# Fitting an antibody to an acidic patch on PH0637

How does an antibody grip a surface that water already solvates well? This site on UPF0111 protein PH0637, from *Pyrococcus horikoshii*, spans helices and loops rich in aspartate and asparagine, with a few nonpolar side chains among them. Burying such polar groups costs energy unless the binder replaces their hydrogen bonds to water.

Target sequence: MIKMQVWKKLFAKSPFKPLIRHAEVVVQTVETLEKALDSWARGDYENMKEYAKKVDDLEDIADKIKSELRDSITSKLLMPVQRTDILEYLHMQDKIADAAEDTAKWLLIKRNLDSIPNDIKDIILKMGKESIKAAKLVYEAIKQLDNVLESGFAEKEIKKEYKIIKQIEEVESKIDGLDSKLMEIVFTSELDWKDGLYILNIARTLSNISDKAKDTAERIRVLMNK

Starting antibody Fv: VH: QVQLVQSGAEVKKPGASVKVSCETSGYTFTRYGISWVRQAPGHGLEWMGWISAYNGRTNYAQKLQGRVTMTTDTSTSTAYMELRSLRSDDTAVYYCARTSYLPGDYVRFDYWGQGTLVTVSS VL: DIQMTQSPSSVSASVGDRVTITCRASQGISSYLAWFQHKPGKAPKLLIYKASTLESGVPSRFSGSGSGTDFTLTISSLQPEDFATYYCQQYNTWPYTFGQGTRLEIK

Structure prediction before any mutation:
């Protein structure tokens, strides 16, 4: 409490503002991936390809922001938050964008989706929607951490933070359920093995978005511990 | 109004080919696919294949692979189905039907052509 | 290929009767099932899609239910214009396949 008031008076910048800026780009990356997934499910390869290219460009921007933040963080004994904790958070948050790019790369591999059953496409779209929700909740969580800092770690603001973290965990659990359902369909249907491998790898990259969102949420818990 | 108007009845000898046209109107041709379905006398409906009017991709029933070709002409909003090496059991009424690309709740075969009788006899 | 099996193959009924037709898929198709009405000399007509959604302009006496492998078409009060052959069709997995048909005849 007192450390945070001293921090504000001695330093002009919150350490969380740059993390919020990075999170905005991560959300844009994942939202663009949703457009790629929608085009993919419709069999619209050319629009899917354009959105996948934009996902790659946005991931590059997220990498640049990460590098700028890493370069600009200075080591000081009076910091209320350890430099290594900020960098570990940034690493996990950046992995969300990396996972979204991985998904986009897999979408590009198959031009003709006629052999993919509609129930499989529906599950993939649901996983994508839930993964995007997880990324947006990470953005809300880092914004709320800034509110916790500004309030001097008021219990009311900490409770709001834990509520968001809980929502991220619930979304991750829902994606695990969808992944299990998809696995069962792929292995119990007469789907070609290459199509099965293709679908399961897309699902893995989507699950990784939510897994990294959950990992990022755990890093918020570390950041709240002074 | 959505309409699919097919070419007229044809009589063919075994070994010949037939090309049936399906001229569409009342919607954006390139936003849908066209399926071809046939019905032999005394039999049920048989799906033959599908073509995307967007990009020309096709998917044919395995039974007909190598004998069927489906094409589109976007300038006339017309789909074509050509069946080669005709046999007497290819005698049927051939239908075109509009088919959605999209998964989920979209209607698959919502508008149909009037049908084209193809008779294969020696 | 997914086989679609309809039951019964034919049914005789009177105007006003309730008629039920079933359709079974050889593997799961979720809710990607359509029902068609086919009268001689006319094109097939879409009645129901996504297992239970009524196509625009189709009378409310038609209804569909089911998911997975077992599906039902119901006509709650048969009308003279309903005498036709009815087909189910799965559109989950290529190739899209039809049931063998159920012929609904006047008693």
């Amino acid at each position: 409490m007192i450390k945070m008031q001293v921090w504000k008076k001695l330093f002009a910048k919150s350490p969380f503002k740059p993390l919020i800026r990075h999170a905005e780009v991560v959300v844009q990356t994942v939202e663009t991936l949703e457009k790629a997934l929608d085009s993919w499910a419709r069999g619209d390869y050319e629009n899917m390809k354009e959105y996948a290219k934009k996902v790659d460009d946005l991931e590059d921007i997220a990498d640049k922001i990460k590098s700028e933040l890493r370069d600009s963080i200075t080591s000081k004994l009076l910091m209320p938050v350890q430099r290594t904790d900020i960098l570990e958070y940034l690493h996990m948050q950046d992995k969300i964008a990396d996972a979204a790019e991985d998904t986009a790369k897999w979408l590009l591999i198959k031009r003709n989706l006629d052999s993919i059953p509609n129930d499989i496409k529906d599950i993939i779209l649901k996983m994508g929607k839930e993964s995007i929700k997880a990324a947006k909740l990470v953005y809300e969580a880092i914004k709320q951490l800034d509110n916790v800092l500004e309030s001097g770690f008021a219990e009311k603001e900490i409770k709001k933070e834990y509520k968001i973290i809980k929502q991220i965990e619930e979304v991750e659990s829902k994606i695990d359920g969808l992944d299990s359902k998809l696995m069962e369909i792929v292995f119990t249907s007469e789907l070609d093995w290459k199509d099965g491998l293709y679908i399961l790898n897309i699902a893995r990259t989507l699950s990784n978005i939510s897994d990294k969102a959950k990992d990022t949420a755990e890093r918020i818990r570390v950041l709240m511990n002074k | 109004q959505v309409q699919l108007v097919q070419s007229g009845a044809e009589v063919k000898k075994p070994g010949a080919s037939v090309k049936v046209s399906c001229e569409t109107s009342g919607y954006t041709f390139t936003r849908y696919g066209i399926s071809w379905v046939r019905q032999a006398p005394g039999h049920g409906l048989e799906w033959m294949g599908w073509i995307s009017a967007y990009n020309g991709r096709t998917n044919y029933a395995q039974k007909l692979q190598g004998r069927v070709t489906m094409t589109t002409d976007t300038s006339t909003s017309t789909a074509y189905m050509e069946l080669r090496s005709l046999r007497s059991d290819d005698t049927a009424v051939y239908y075109c039907a509009r088919t959605s690309y999209l998964p989920g709740d979209y209607v698959r075969f919502d508008y149909w052509g009037q049908g084209t009788l193809v008779t294969v006899s020696s | 290929d997914i086989q679609m099996t309809q039951s019964p193959s034919s049914v005789s009924a009177s105007v006003g009767d309730r008629v039920t037709i079933t359709c079974r898929a050889s593997q799961g198709i979720s809710s990607y099932l359509a029902w068609f009405q086919h009268k001689p000399g006319k094109a097939p007509k879409l009645l129901i899609y996504k297992a239970s959604t009524l196509e625009s302009g189709v009378p409310s006496r038609f209804s569909g239910s089911g998911s997975g492998t077992d599906f039902t078409l119901t006509i709650s009060s048969l009308q003279p214009e309903d005498f036709a052959t009815y087909y189910c069709q799965q559109y989950n997995t290529w190739p899209y396949t039809f049931g063998q048909g159920t012929r609904l005849e006047i008693k």

All structures and binding changes here come from computation, not measurement. H: and L: mark the antibody's heavy and light chains, each numbered sequentially, and unprefixed residues belong to the target. Each variant is compared with the parent sequence, the best design so far.

## 1. L:Y32->N

In CDR-L1, L:Y32 rests against N118 and D119. For the antibody in complex with the target, L:Y32->N is predicted to be affinity-neutral, so the parent sequence stays.

The smaller asparagine only grazes N118, D119 and D122. Elsewhere, hydrogen bonds shift and L:K50 gains a salt bridge with D122, perhaps offsetting the lost packing.

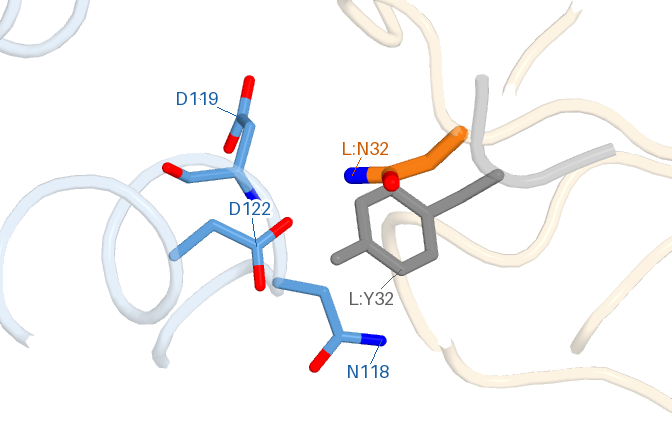
L:Y32->N beside N118, D119 and D122, with the old side chain gray, the new one orange and target residues blue. In every panel, a dashed line is a polar contact in that particular model; the text counts only contacts that most of the models share.

## 2. H:Y106->W + L:W94->F

H:Y106 in CDR-H3 has no stable target contact, while L:W94 in CDR-L3 lies against D114 and hydrogen-bonds to its backbone. Basically, this pair pushes predicted binding sharply upward, and the variant becomes the parent sequence.

L:F94 keeps the packing without the hydrogen bond, and H:W106 makes no lasting contact. New hydrogen bonds link H:Y54 to N47, H:N59 to D114 and L:S30 to D119. The loops may settle better, though neither substitution can be credited alone.

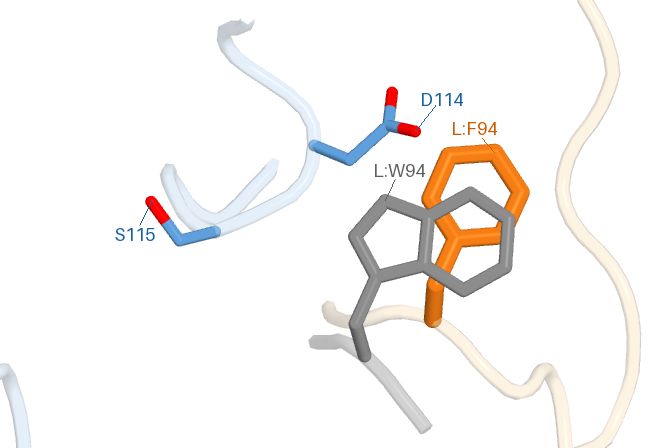
L:W94->F beside D114 and S115.

## 3. H:R31->D + H:V107->E

H:R31 in CDR-H1 does not engage the target, and H:V107 in CDR-H3 just brushes N118. Predicted consequence of the pair: weakened binding. The parent sequence stays.

H:E107 still only brushes N118, H:D31 finds no partner, and H:W106 gains packing against K121. These contacts do not explain the decline, but added negative charge near an acidic surface might.

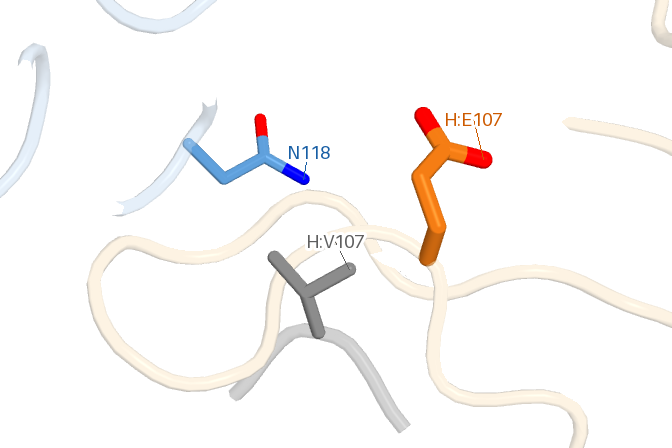
H:V107->E beside N118.

## 4. H:T99->E + H:W106->Y + H:R108->Y

None of these CDR-H3 residues touches the target consistently. In the modelled complex, this variant is strongly affinity-reducing, and it is discarded.

The replacements also lack contacts, and the hydrogen bonds from H:Y54 to N47 and L:S30 to D119 disappear, as does a like-charge approach between L:K50 and K126. A reshaped, more negative loop is one possible cause.

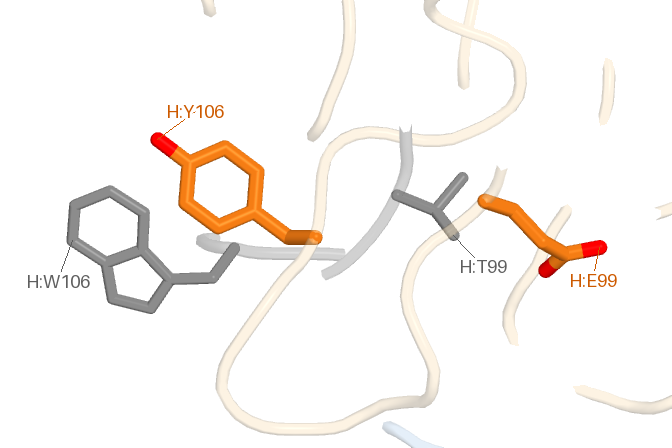
H:W106->Y and H:T99->E, with no target residue close enough to draw.

## 5. H:R31->D + H:L102->Y

H:R31 has no target partner, while H:L102 in CDR-H3 leans on R42. Basically, the pair leaves predicted binding about where it is, and the parent sequence stands.

H:Y102 also leans on R42, suggesting that a ring can stand in for leucine here. H:D31 remains unengaged, and H:N59 loses its hydrogen bond to D114.

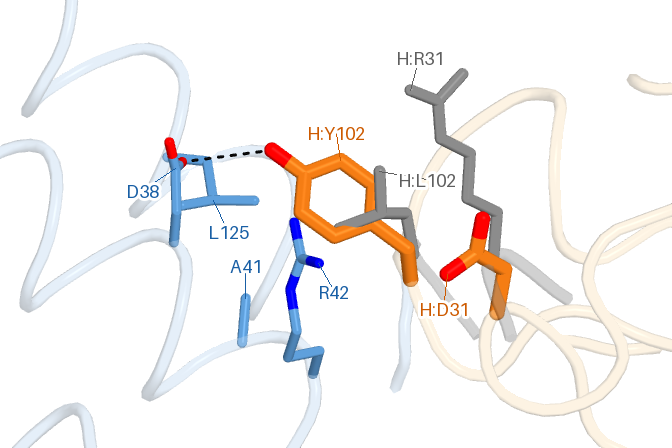
H:L102->Y and H:R31->D, with D38, A41, R42 and L125.

## 6. H:G33->Y + H:W106->Y

Neither H:G33 in CDR-H1 nor H:W106 holds a target contact. Computed consequence of these substitutions: weakened binding. Neither is kept.

H:Y33 skims D114 and H:W50 gains packing there, but the hydrogen bonds to N47 and D119 lost in variant 4 vanish again. A bulky ring in place of glycine may disturb neighbouring loops, although its effect is not isolated.

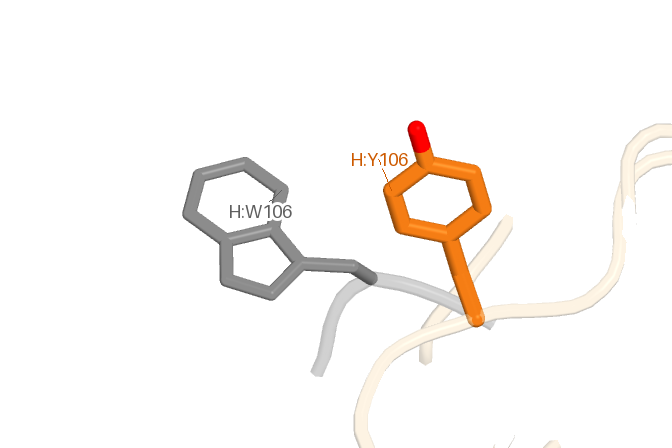
H:W106->Y, with no target residue within drawing range.

## 7. H:L102->T + H:D105->T + H:W106->Y

Of these CDR-H3 residues, only H:L102 has a steady partner, R42. For the complex, the variant is predicted to be affinity-neutral, leaving the parent sequence in place.

H:T102 lets go of R42, H:T105 grazes D122, and H:Y54 loses its bond to N47. Removing an acidic side chain may compensate. The result also cautions against blaming H:W106->Y alone for the earlier declines.

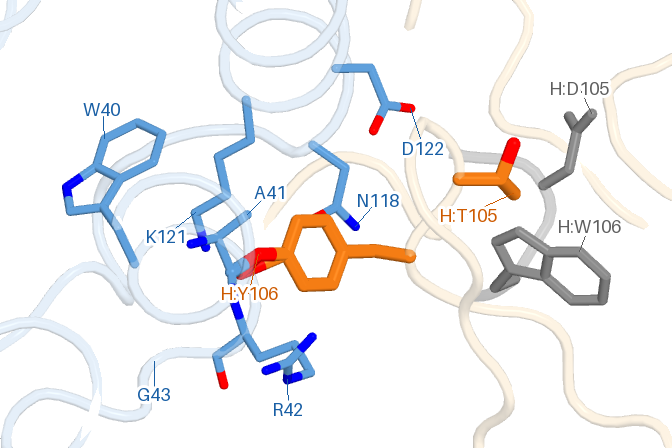
H:W106->Y and H:D105->T near R42, N118, K121 and D122, with the old binder overlaid on the new pose.

## 8. H:R31->D + L:G28->S + L:T93->W + L:F94->Y

In CDR-L3, L:T93 lightly touches P117 and L:F94 lies against D114. H:R31 and the CDR-L1 residue L:G28 have no stable contacts. Basically, this set pushes predicted binding upward, and all four substitutions enter the parent sequence.

L:W93 covers P117, S189 and L191, while L:Y94 stays on D114. H:D31 and L:S28 remain unengaged. Elsewhere, H:W106 meets K121, and L:K50 no longer sits near the like-charged K126. Burying the nonpolar proline and leucine plausibly helps, but the credit belongs to the whole set.

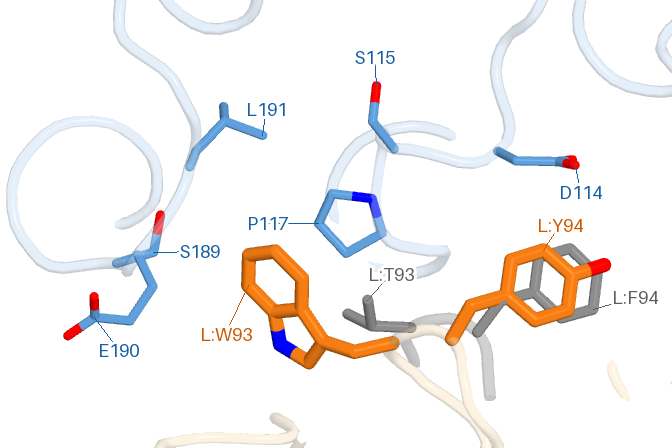
L:T93->W and L:F94->Y near D114, P117, S189 and L191.

## 9. L:S30->N + L:W93->Y

L:S30 in CDR-L1 touches and hydrogen-bonds to D119, and L:W93 spans P117, S189 and L191. Expected consequence of the pair: preserved binding. The parent sequence is unchanged.

L:N30 touches D119 without the hydrogen bond, and L:Y93 covers only P117. With packing also shifting around the heavy chain, tryptophan's extra reach appears dispensable.

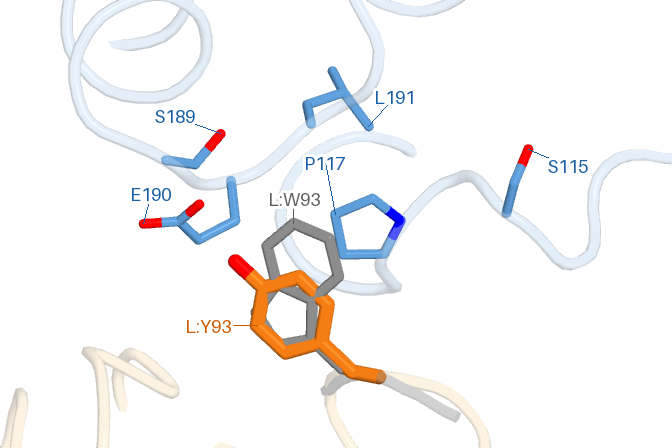
L:W93->Y near P117, S189 and L191.

## 10. L:S31->D

L:S31 in CDR-L1 makes no persistent target contact. In the computed complex, L:S31->D is an affinity-neutral change and is not adopted here.

Aspartate makes no contact either, so its charge is probably too far from the target to matter.

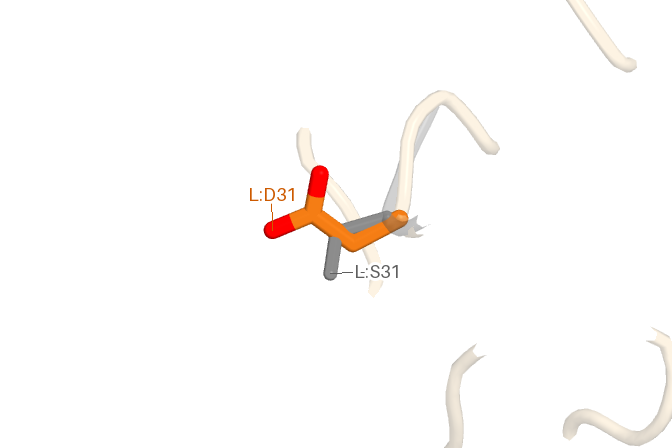
L:S31->D, with no target residue near enough to show.

## 11. L:S31->D + L:W93->Y

L:S31 has no partner, while L:W93 lies across P117, S189 and L191. Basically, the pair moves predicted binding neither up nor down, and the parent sequence holds.

L:Y93 retains only P117, and packing is lost between H:W106 and K121 and between L:Q27 and E190. Since L:S31->D alone is neutral, tyrosine seems an adequate replacement for tryptophan.

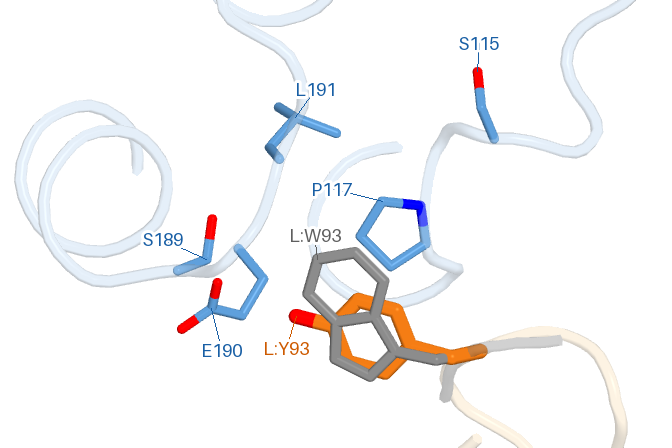
L:W93->Y with S115, P117, S189, E190 and L191.

## 12. H:S100->Y + L:S28->R + L:S31->D + L:W93->Y

The three serines, in CDR-H3 and CDR-L1, lack stable contacts, and L:W93 covers P117, S189 and L191. For the bound antibody, this variant is predicted to be slightly affinity-enhancing, and it becomes the parent sequence.

L:R28 just reaches I185 and T188, L:Y93 keeps P117, and H:W106 leaves K121. H:Y100 and L:D31 find no partners. Comparison with variant 11 points to H:S100->Y, L:S28->R or both. Arginine may suit the site's overall negative charge, but the contacts explain little.

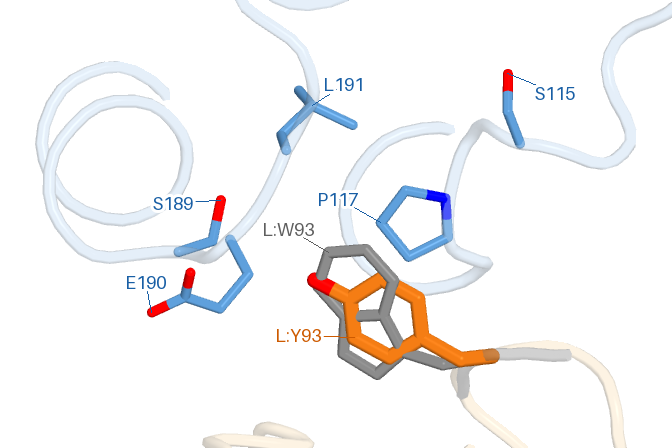
L:W93->Y beside P117, S189 and L191.

## 13. L:R28->Y

L:R28 makes glancing contact with I185 and T188. Modelled consequence of L:R28->Y: preserved binding. The parent sequence keeps arginine.

Tyrosine settles against I185, and H:W106 gains contacts with N118, K121 and D122. However, H:R57 loses its packing against G43, as does L:Y32 against D122. These shifts may cancel, and a positive charge here appears unnecessary.

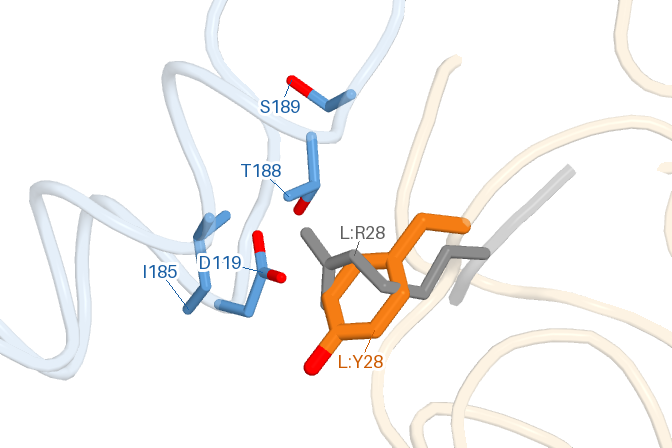
L:R28->Y near D119, I185, T188 and S189.

## 14. H:Y100->S + H:R108->P

Neither CDR-H3 residue has a lasting target contact. Basically, this pair leaves expected binding level, so the parent sequence stays.

The replacements are equally unengaged. H:N55 gains a hydrogen bond to the G43 backbone and H:P103 meets A41, while H:R57 and L:Q27 lose packing. Neither replaced side chain appears essential.

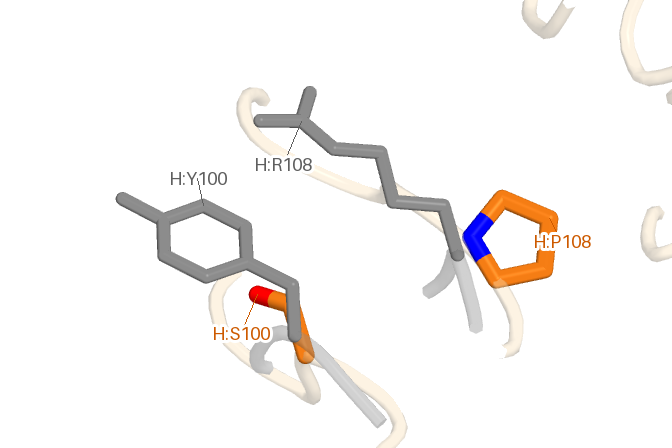
H:Y100->S and H:R108->P, with no target residue close enough to appear.

## What this target wants

Variant 12 is the best overall, with a confidently modelled interface and far better predicted binding than the start. It carries H:R31->D + H:S100->Y + H:Y106->W + L:G28->R + L:S31->D + L:T93->Y + L:W94->Y.

Final sequence: VH: QVQLVQSGAEVKKPGASVKVSCETSGYTFTDYGISWVRQAPGHGLEWMGWISAYNGRTNYAQKLQGRVTMTTDTSTSTAYMELRSLRSDDTAVYYCARTYYLPGDWVRFDYWGQGTLVTVSS VL: DIQMTQSPSSVSASVGDRVTITCRASQRISDYLAWFQHKPGKAPKLLIYKASTLESGVPSRFSGSGSGTDFTLTISSLQPEDFATYYCQQYNYYPYTFGQGTRLEIK

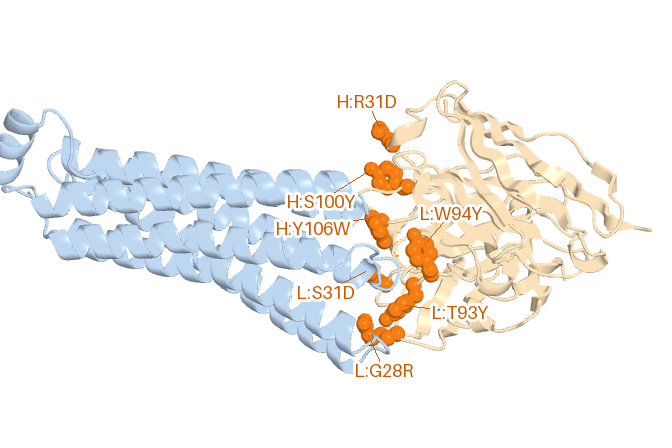
The final complex, with the target pale blue, the binder pale orange and side chains that differ from the start as orange spheres.

The predictions favor hydrogen-bond partners for the target's polar centre. L:S30, L:Y32, L:N92 and L:Y96, with the backbones of L:Y91 and H:G104, serve N118, D119 and D122. D114 takes a salt bridge from H:R57 and a hydrogen bond from H:N59, while H:Y54 bonds to D44 and H:Y101 to the R42 backbone.

Around that network, they favor rings: tryptophan or tyrosine at L:93 over P117, phenylalanine or tyrosine at L:94 against D114, H:W106 against N118 and H:P103 against L125. Every predicted gain comes from combined substitutions, so individual preferences remain inferences.

They disfavor the combinations that put glutamate at H:99 or H:107 in CDR-H3, or a bulky ring at H:33. Negative charge appears tolerable at H:31 and L:31, which do not engage the target.